User: A valine on a strand of the target, an SCP2 domain-containing protein, lies at the site this nanobody covers. How does the binder meet it?

Target: MLEILLTMQQRLDASPHLLRLGKLFCETVLIEVEDRSFYLQFRDGHLVSITPGPSAKTPWRFALRTDKAALAAFWEPVPKPGFHDIFGLVKIGRGRIDGDILALVKNLRFFKEFMALGRPAAGGEKPA

Starting nanobody: QVQLVESGGGLVQAGGSLRLSCAASGRTSEILQVGWFRQAPGKEREIVGAIQWVNGRTYYADSVRGRVTISRDYAQNTVYLQMNSLKPEDTAVYYCAAAEQIIVGPYISPSWMDYWGQGTQVTVSS

A model of the two together, with the target as the first chain:
């Protein structure tokens, strides 16, 4: 999980369009996958820190809660129907959003595309 | 509680090399990142570089890029700072610090660190 999040951070920094899309996003997001959790702190569209939970002292704006199998299916190179969109997980009963939903909705496309960065590379490009 | 102990500092001629060590003890399983910082007289403490504990990925400040290497020894819970081509400008107290989180390279600063070593003096003579 942490390794995938770190890869997503590097891909975010390499994605000028996504950084522009998230330019005003300065929130802490809690990602919970069963018994594991991570706080992702964003600053102006950059992911600046990743903190493993639990941490009662770490504030968060909104949370995405899901299970390992659902997130793995979402991160497949070609996800099955229902797993192609991180928010689609909520529609099929495999995900939950808690906290400030308005903050999420204002940045929906940014967060959707950011979460998709966890998929195996757009295939075949050599690691730098 | 985590304890960090630096060693390997000292006096060295310009152009020389020096290897600093940072031995970690205590509850080290929660450490995710170790950084080396330095503070020259009259200056603020600044990042030299850092290593992510899990994957060995490193970050180096521009002022030292190409002249330093950070590595780790899992068995000894030790992080090393190898410094080459030392200059008088590298004279400072060098600190080891550890965090229970990952801070992305350009954003690493002293305020993110959870634990600090005592520091070790490095003096580079002309």
């Amino acid at each position: 999980m942490l390794e995938i999040l770190l890869t997503m951070q590097q891909r975010l920094d390499a994605s000028p369009h996504l950084l522009r899309l998230g330019k005003l996003f300065c929130e802490t997001v809690l990602i919970e996958v069963e018994d594991r959790s991570f706080y992702l702190q964003f600053r102006d569209g950059h992911l600046v820190s990743i903190t493993p939970g639990p941490s009662a002292k770490t504030p968060w704006r909104f949370a995405l809660r899901t299970d390992k199998a659902a997130l793995a299916a979402f991160w497949e190179p070609v996800p099955k129907p229902g797993f192609h969109d991180i928010f689609g997980l909520v529609k099929i009963g495999r995900g939950r959003i808690d906290g400030d939903i308005l903050a999420l909705v204002k940045n929906l496309r940014f967060f959707k595309e950011f979460m998709a960065l966890g998929r195996p590379a757009a295939g075949g490009e050599k690691p730098a | 509680q985590v304890q960090l102990v630096e060693s390997g500092g000292g006096l060295v001629q310009a152009g020389g090399s020096l290897r600093l060590s940072c031995a970690a003890s205590g509850r080290t399983s929660e450490i995710l990142q170790v950084g080396w910082f330095r503070q020259a007289p009259g200056k603020e403490r600044e990042i030299v570089g850092a290593i992510q504990w899990v994957n060995g990925r490193t970050y180096y400040a521009d002022s030292v890029r190409g002249r330093v290497t950070i590595s780790r020894d899992y068995a000894q819970n030790t992080v090393y700072l190898q410094m080459n081509s030392l200059k008088p400008e590298d004279t400072a107290v060098y600190y080891c610090a550890a965090a229970e989180q990952i801070i992305v390279g350009p954003y690493i600063s002293p305020s993110w660190m959870d634990y600090w070593g005592q520091g070790t003096q490095v003096t580079v003579s002309s």

Expert: All structures and binding outcomes here are computed predictions, not measurements. Numbering runs sequentially along each chain, without an antibody scheme.

That valine is target V48. In the binder's CDR3 loop, V104 and I102 make backbone hydrogen bonds with target V48 and I50, respectively. Along the same stretch, binder Y107 rests on target H46 and V48, binder W112 on target S49, and binder Q101 hydrogen-bonds to target T51. A target helix carrying L2, E3, L6, Q9 and Q10 forms the other side of the site.

User: What does the first step, R57→K in CDR2, do?

Expert: Computed binding stays about level. Arginine hydrogen-bonds to target Q10, whereas lysine keeps the charge but only grazes that residue. The bond therefore seems to contribute little, and the parent sequence, the best so far, keeps R57.

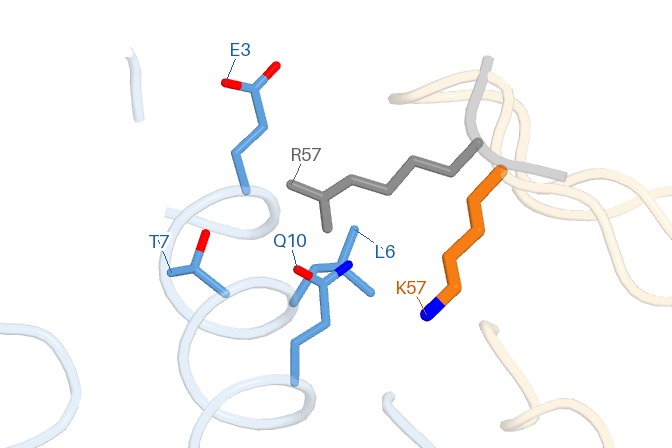
R57→K near target E3, L6, T7 and Q10, with the old side chain gray, the new one orange and target residues blue. In every panel, a dashed line is a polar contact in that particular model; the text goes by what most predictions agree on, which may be fewer bonds.

User: And I103→T, in CDR3?

Expert: It gives a predicted loss. Either side chain only brushes target V48 and S49. Binder Y107 loses its packing on target H46, but new contacts form with target E3, Q10 and S49, so the contacts do not clearly explain the result. I103 stays.

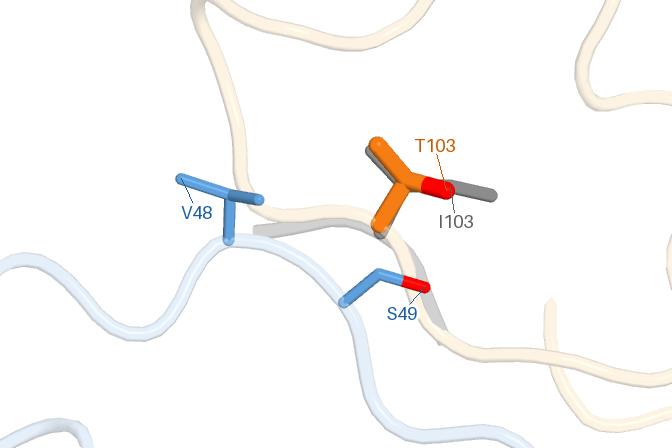
I103→T beside target V48 and S49.

User: What about Q101→L?

Expert: Computed binding goes down. Leucine still lies against target T51, but it lacks the amide with which glutamine can hydrogen-bond there. Losing that bond is the likely cost, and Q101 is retained.

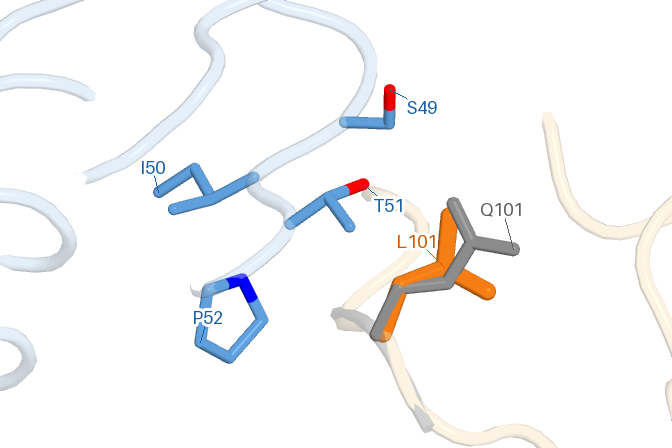
Q101→L with target S49, I50, T51 and P52.

User: How does E100→Y fare?

Expert: The prediction hardly moves. This CDR3 glutamate skims target T51 and P52, and tyrosine skims only P52, so the ring apparently finds little to rest on. Binder Y107 also comes off target H46. The change is not kept.

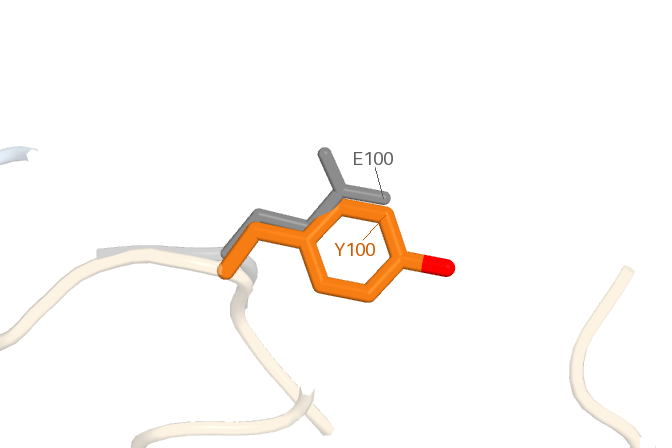
E100→Y, with no target residue near enough to draw.

User: What happens with Q52→I in CDR2?

Expert: Computed binding goes up. Glutamine hardly reaches L6 on the target helix, while isoleucine packs against it, and binder R57 gains a hydrogen bond to target Q9. A branched hydrocarbon is plausibly a better neighbour for leucine than a polar amide is. I52 joins the parent sequence.

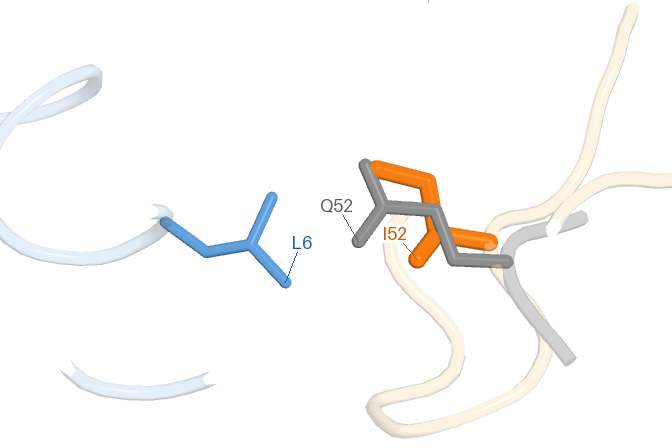
Q52→I next to target L6.

User: And V54→A, in the same loop?

Expert: The result is a large predicted loss. In the current parent sequence, valine rests against target E3, but alanine holds no lasting contact and the binder shifts. Binder N55 and R57 make polar contacts with target E3, while the packing of binder I52 on target L6 and the hydrogen bonds to target Q9 and T51 disappear. Valine's bulk may help seat the loop, and it stays.

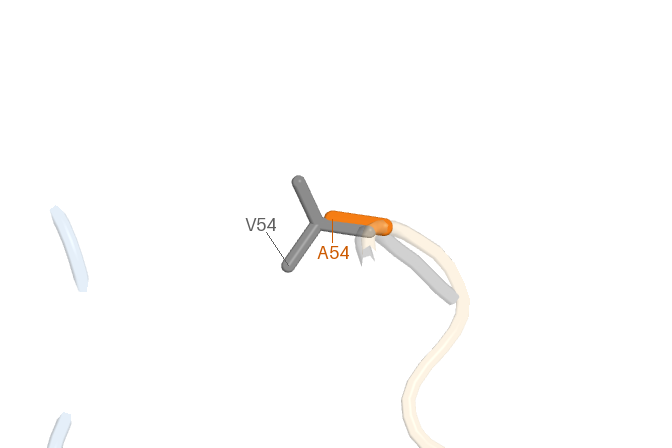
V54→A, with the old binder laid onto the new pose.

User: What does I103→V do?

Expert: It is neutral in the prediction. Valine touches target V48 and S49 as lightly as isoleucine does. Since the similarly shaped threonine fares worse, the position may prefer a nonpolar side chain without needing isoleucine's length. The parent sequence keeps I103.

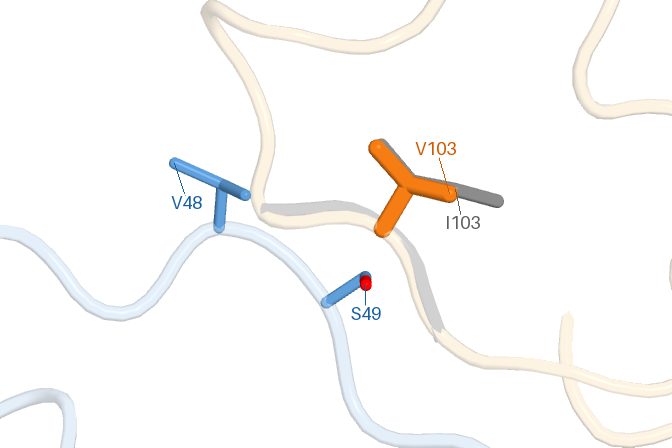
I103→V alongside target V48 and S49.

User: How about V54→T?

Expert: Computed binding goes down sharply. Threonine fails to maintain valine's contact with target E3. Binder R57 trades its bond to target Q9 for a salt bridge with E3, and binder I102 leaves target L6, while new contacts with target H46 and Q41 do not compensate. Taken with alanine, this suggests that both size and nonpolar character matter. V54 remains.

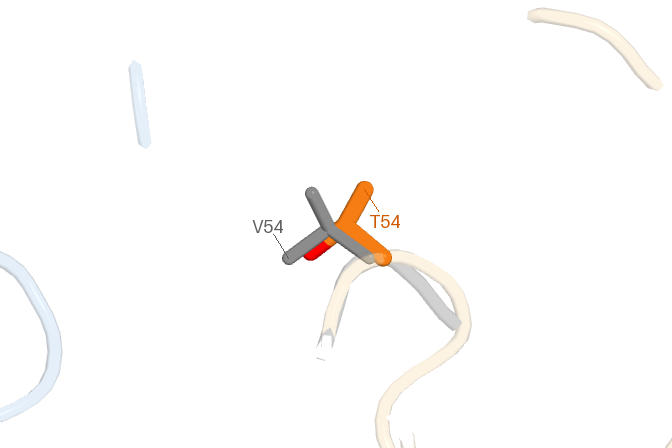
V54→T, with the earlier binder superimposed on the new pose.

User: What comes of Y107→I in CDR3?

Expert: A large predicted loss follows. Tyrosine lies against target R43 and V48 in the parent sequence, whereas isoleucine finds no stable partner. The binder moves, gaining some contacts but losing those of its R57, I102 and W112 with target Q9, L6 and S49, respectively. The ring's reach and flat face probably steady this end of the interface, so Y107 is kept.

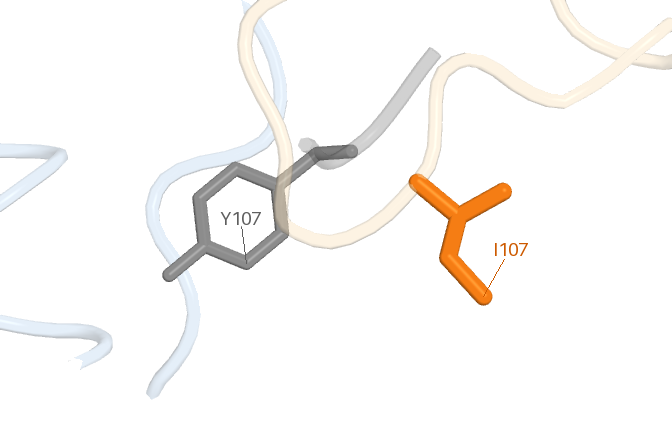
Y107→I, with the old binder overlaid on the new pose.

User: And I52→E?

Expert: Computed binding goes far down. Glutamate only grazes target L6, binder I102 also loses its packing there, and binder R57 lets go of target Q9. A charge beside leucine is probably costly to shield from water, which fits the predicted order here: isoleucine, then glutamine, then glutamate. I52 stays.

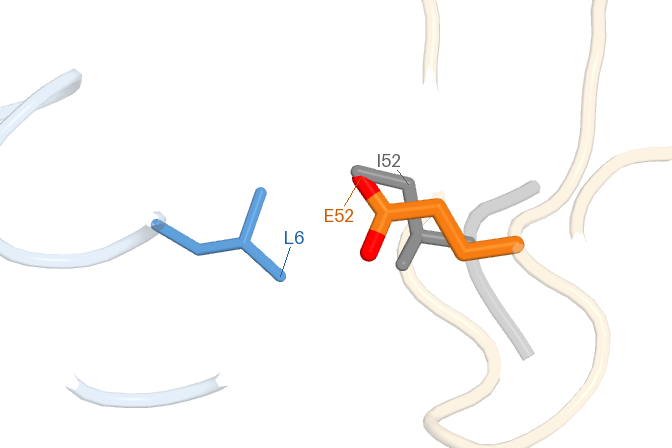
I52→E near target L6.

User: What is the effect of E100→P?

Expert: Predicted binding is essentially unchanged. Proline, like glutamate, just brushes target P52. Binder Q101 loses its hydrogen bond to target T51 without an evident penalty, so that bond alone may not explain the Q101→L result. The parent sequence retains E100.

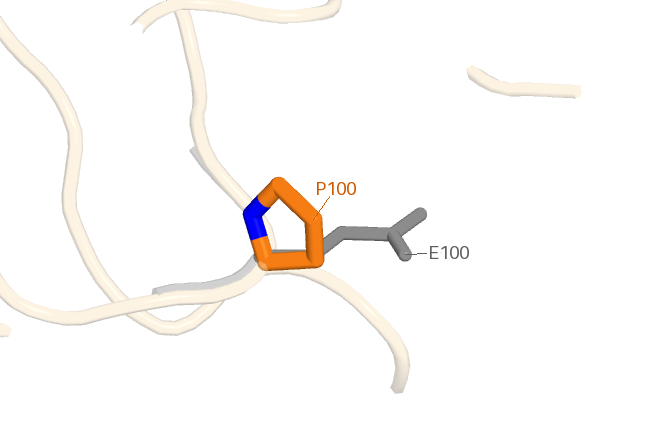
E100→P, with no target residue close enough to show.

User: How does V104→F, in CDR3, turn out?

Expert: This step brings a predicted gain. Valine packs against target Q9 and V48. Phenylalanine keeps those contacts and the backbone bond to V48, and also reaches target L6, L47, S49 and I50. Binder W112 settles onto target V48 as well. The ring appears to fill a largely nonpolar space between helix and strand, and F104 is carried forward with I52.

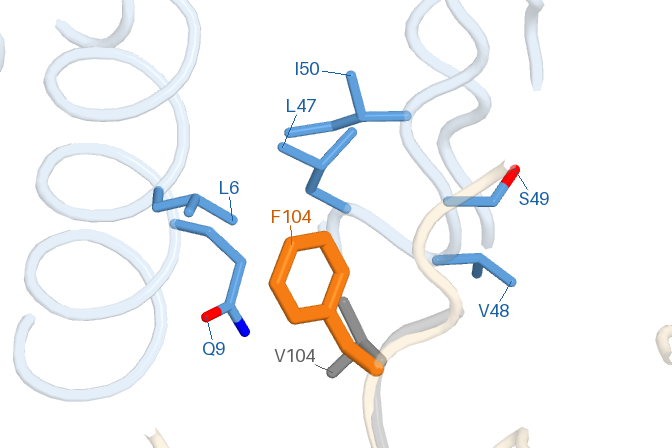
V104→F among target L6, Q9, L47, V48, S49 and I50.

User: What about F104→Y?

Expert: It produces a large predicted loss. The backbone bond survives, but tyrosine packs against target D13, H46 and V48, giving up L6, Q9, L47, S49 and I50. Binder V54 also parts from target E3. The added hydroxyl probably suits that space poorly, in size or polarity, and redirects the ring. F104 is retained.

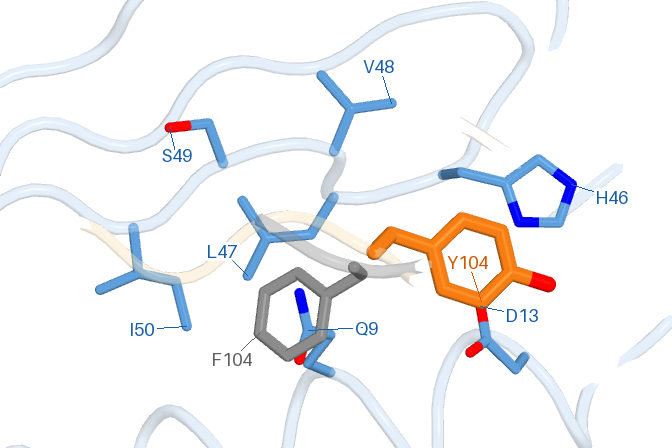
F104→Y with target Q9, D13 and H46 through I50.

User: And M113→Y, further along CDR3?

Expert: Computed binding holds steady. Neither residue keeps a contact with the target, which probably explains the indifference. M113 stays in the parent sequence.

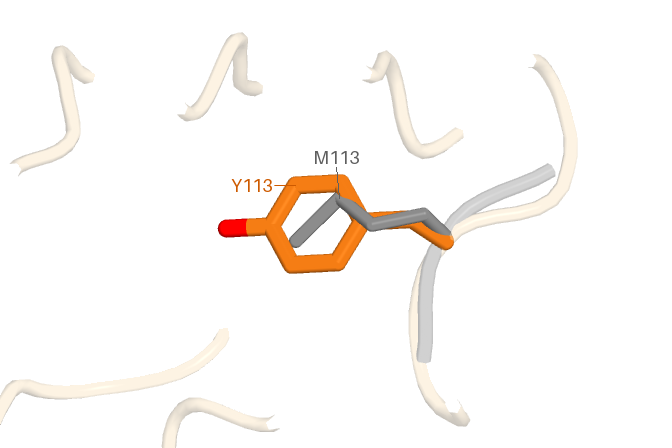
M113→Y, with no target residue within drawing distance.

User: What does I102→V do?

Expert: There is no clear predicted gain or loss. The shorter valine gives up target L2 but preserves the packing on target L6 and the backbone bond to target I50, suggesting that those matter more. I102 is kept.

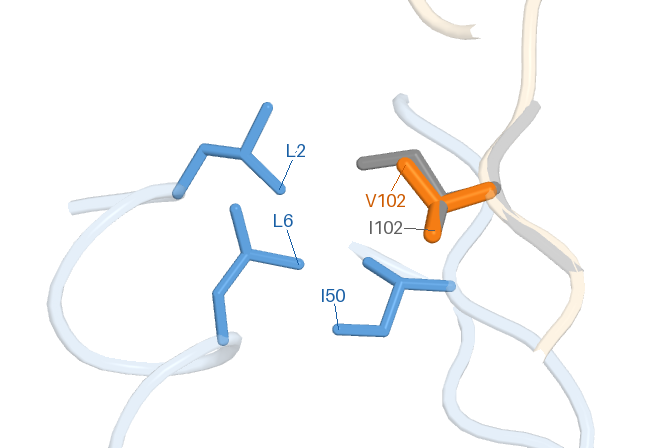
I102→V beside target L2, L6 and I50.

User: Which design is best overall?

Expert: The one carrying Q52→I/V104→F. Its computed binding is far above that of the start, and its interface is modelled with confidence.

Final nanobody: QVQLVESGGGLVQAGGSLRLSCAASGRTSEILQVGWFRQAPGKEREIVGAIIWVNGRTYYADSVRGRVTISRDYAQNTVYLQMNSLKPEDTAVYYCAAAEQIIFGPYISPSWMDYWGQGTQVTVSS

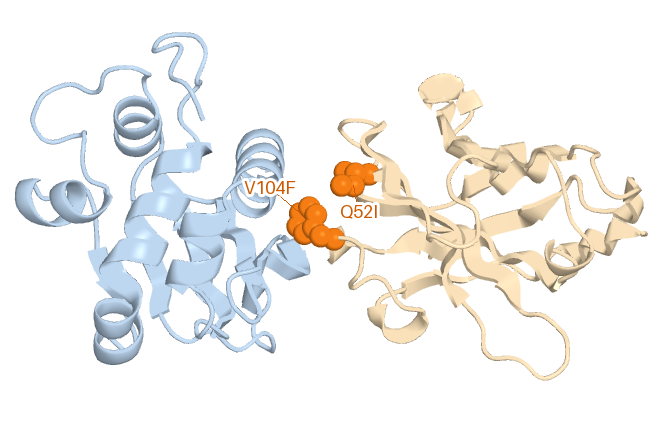
The whole final complex, with the target pale blue, the binder pale orange and the side chains from Q52→I/V104→F as orange spheres.

User: So what does this target want from a binder?

Expert: The predictions favor a CDR3 backbone paired with target V48 and I50, surrounded by well-fitted nonpolar side chains. On the binder, that means phenylalanine at 104 between helix and strand, isoleucine at 52 and isoleucine or valine at 102 against target L6, and valine at 54 against target E3. They also favor tyrosine at binder 107, lying on target R43, H46 and V48, and glutamine at binder 101, beside target T51. Binder L32 and W112 add packing, though no step tests them.

Binder positions 100 and 113 tolerate the changes tried, as does 57 with lysine in the starting design. The predictions argue against polar or charged residues at 52, alanine or threonine at 54, leucine at 101, threonine at 103, a hydroxyl on the ring at 104, and trading the ring at 107 for isoleucine.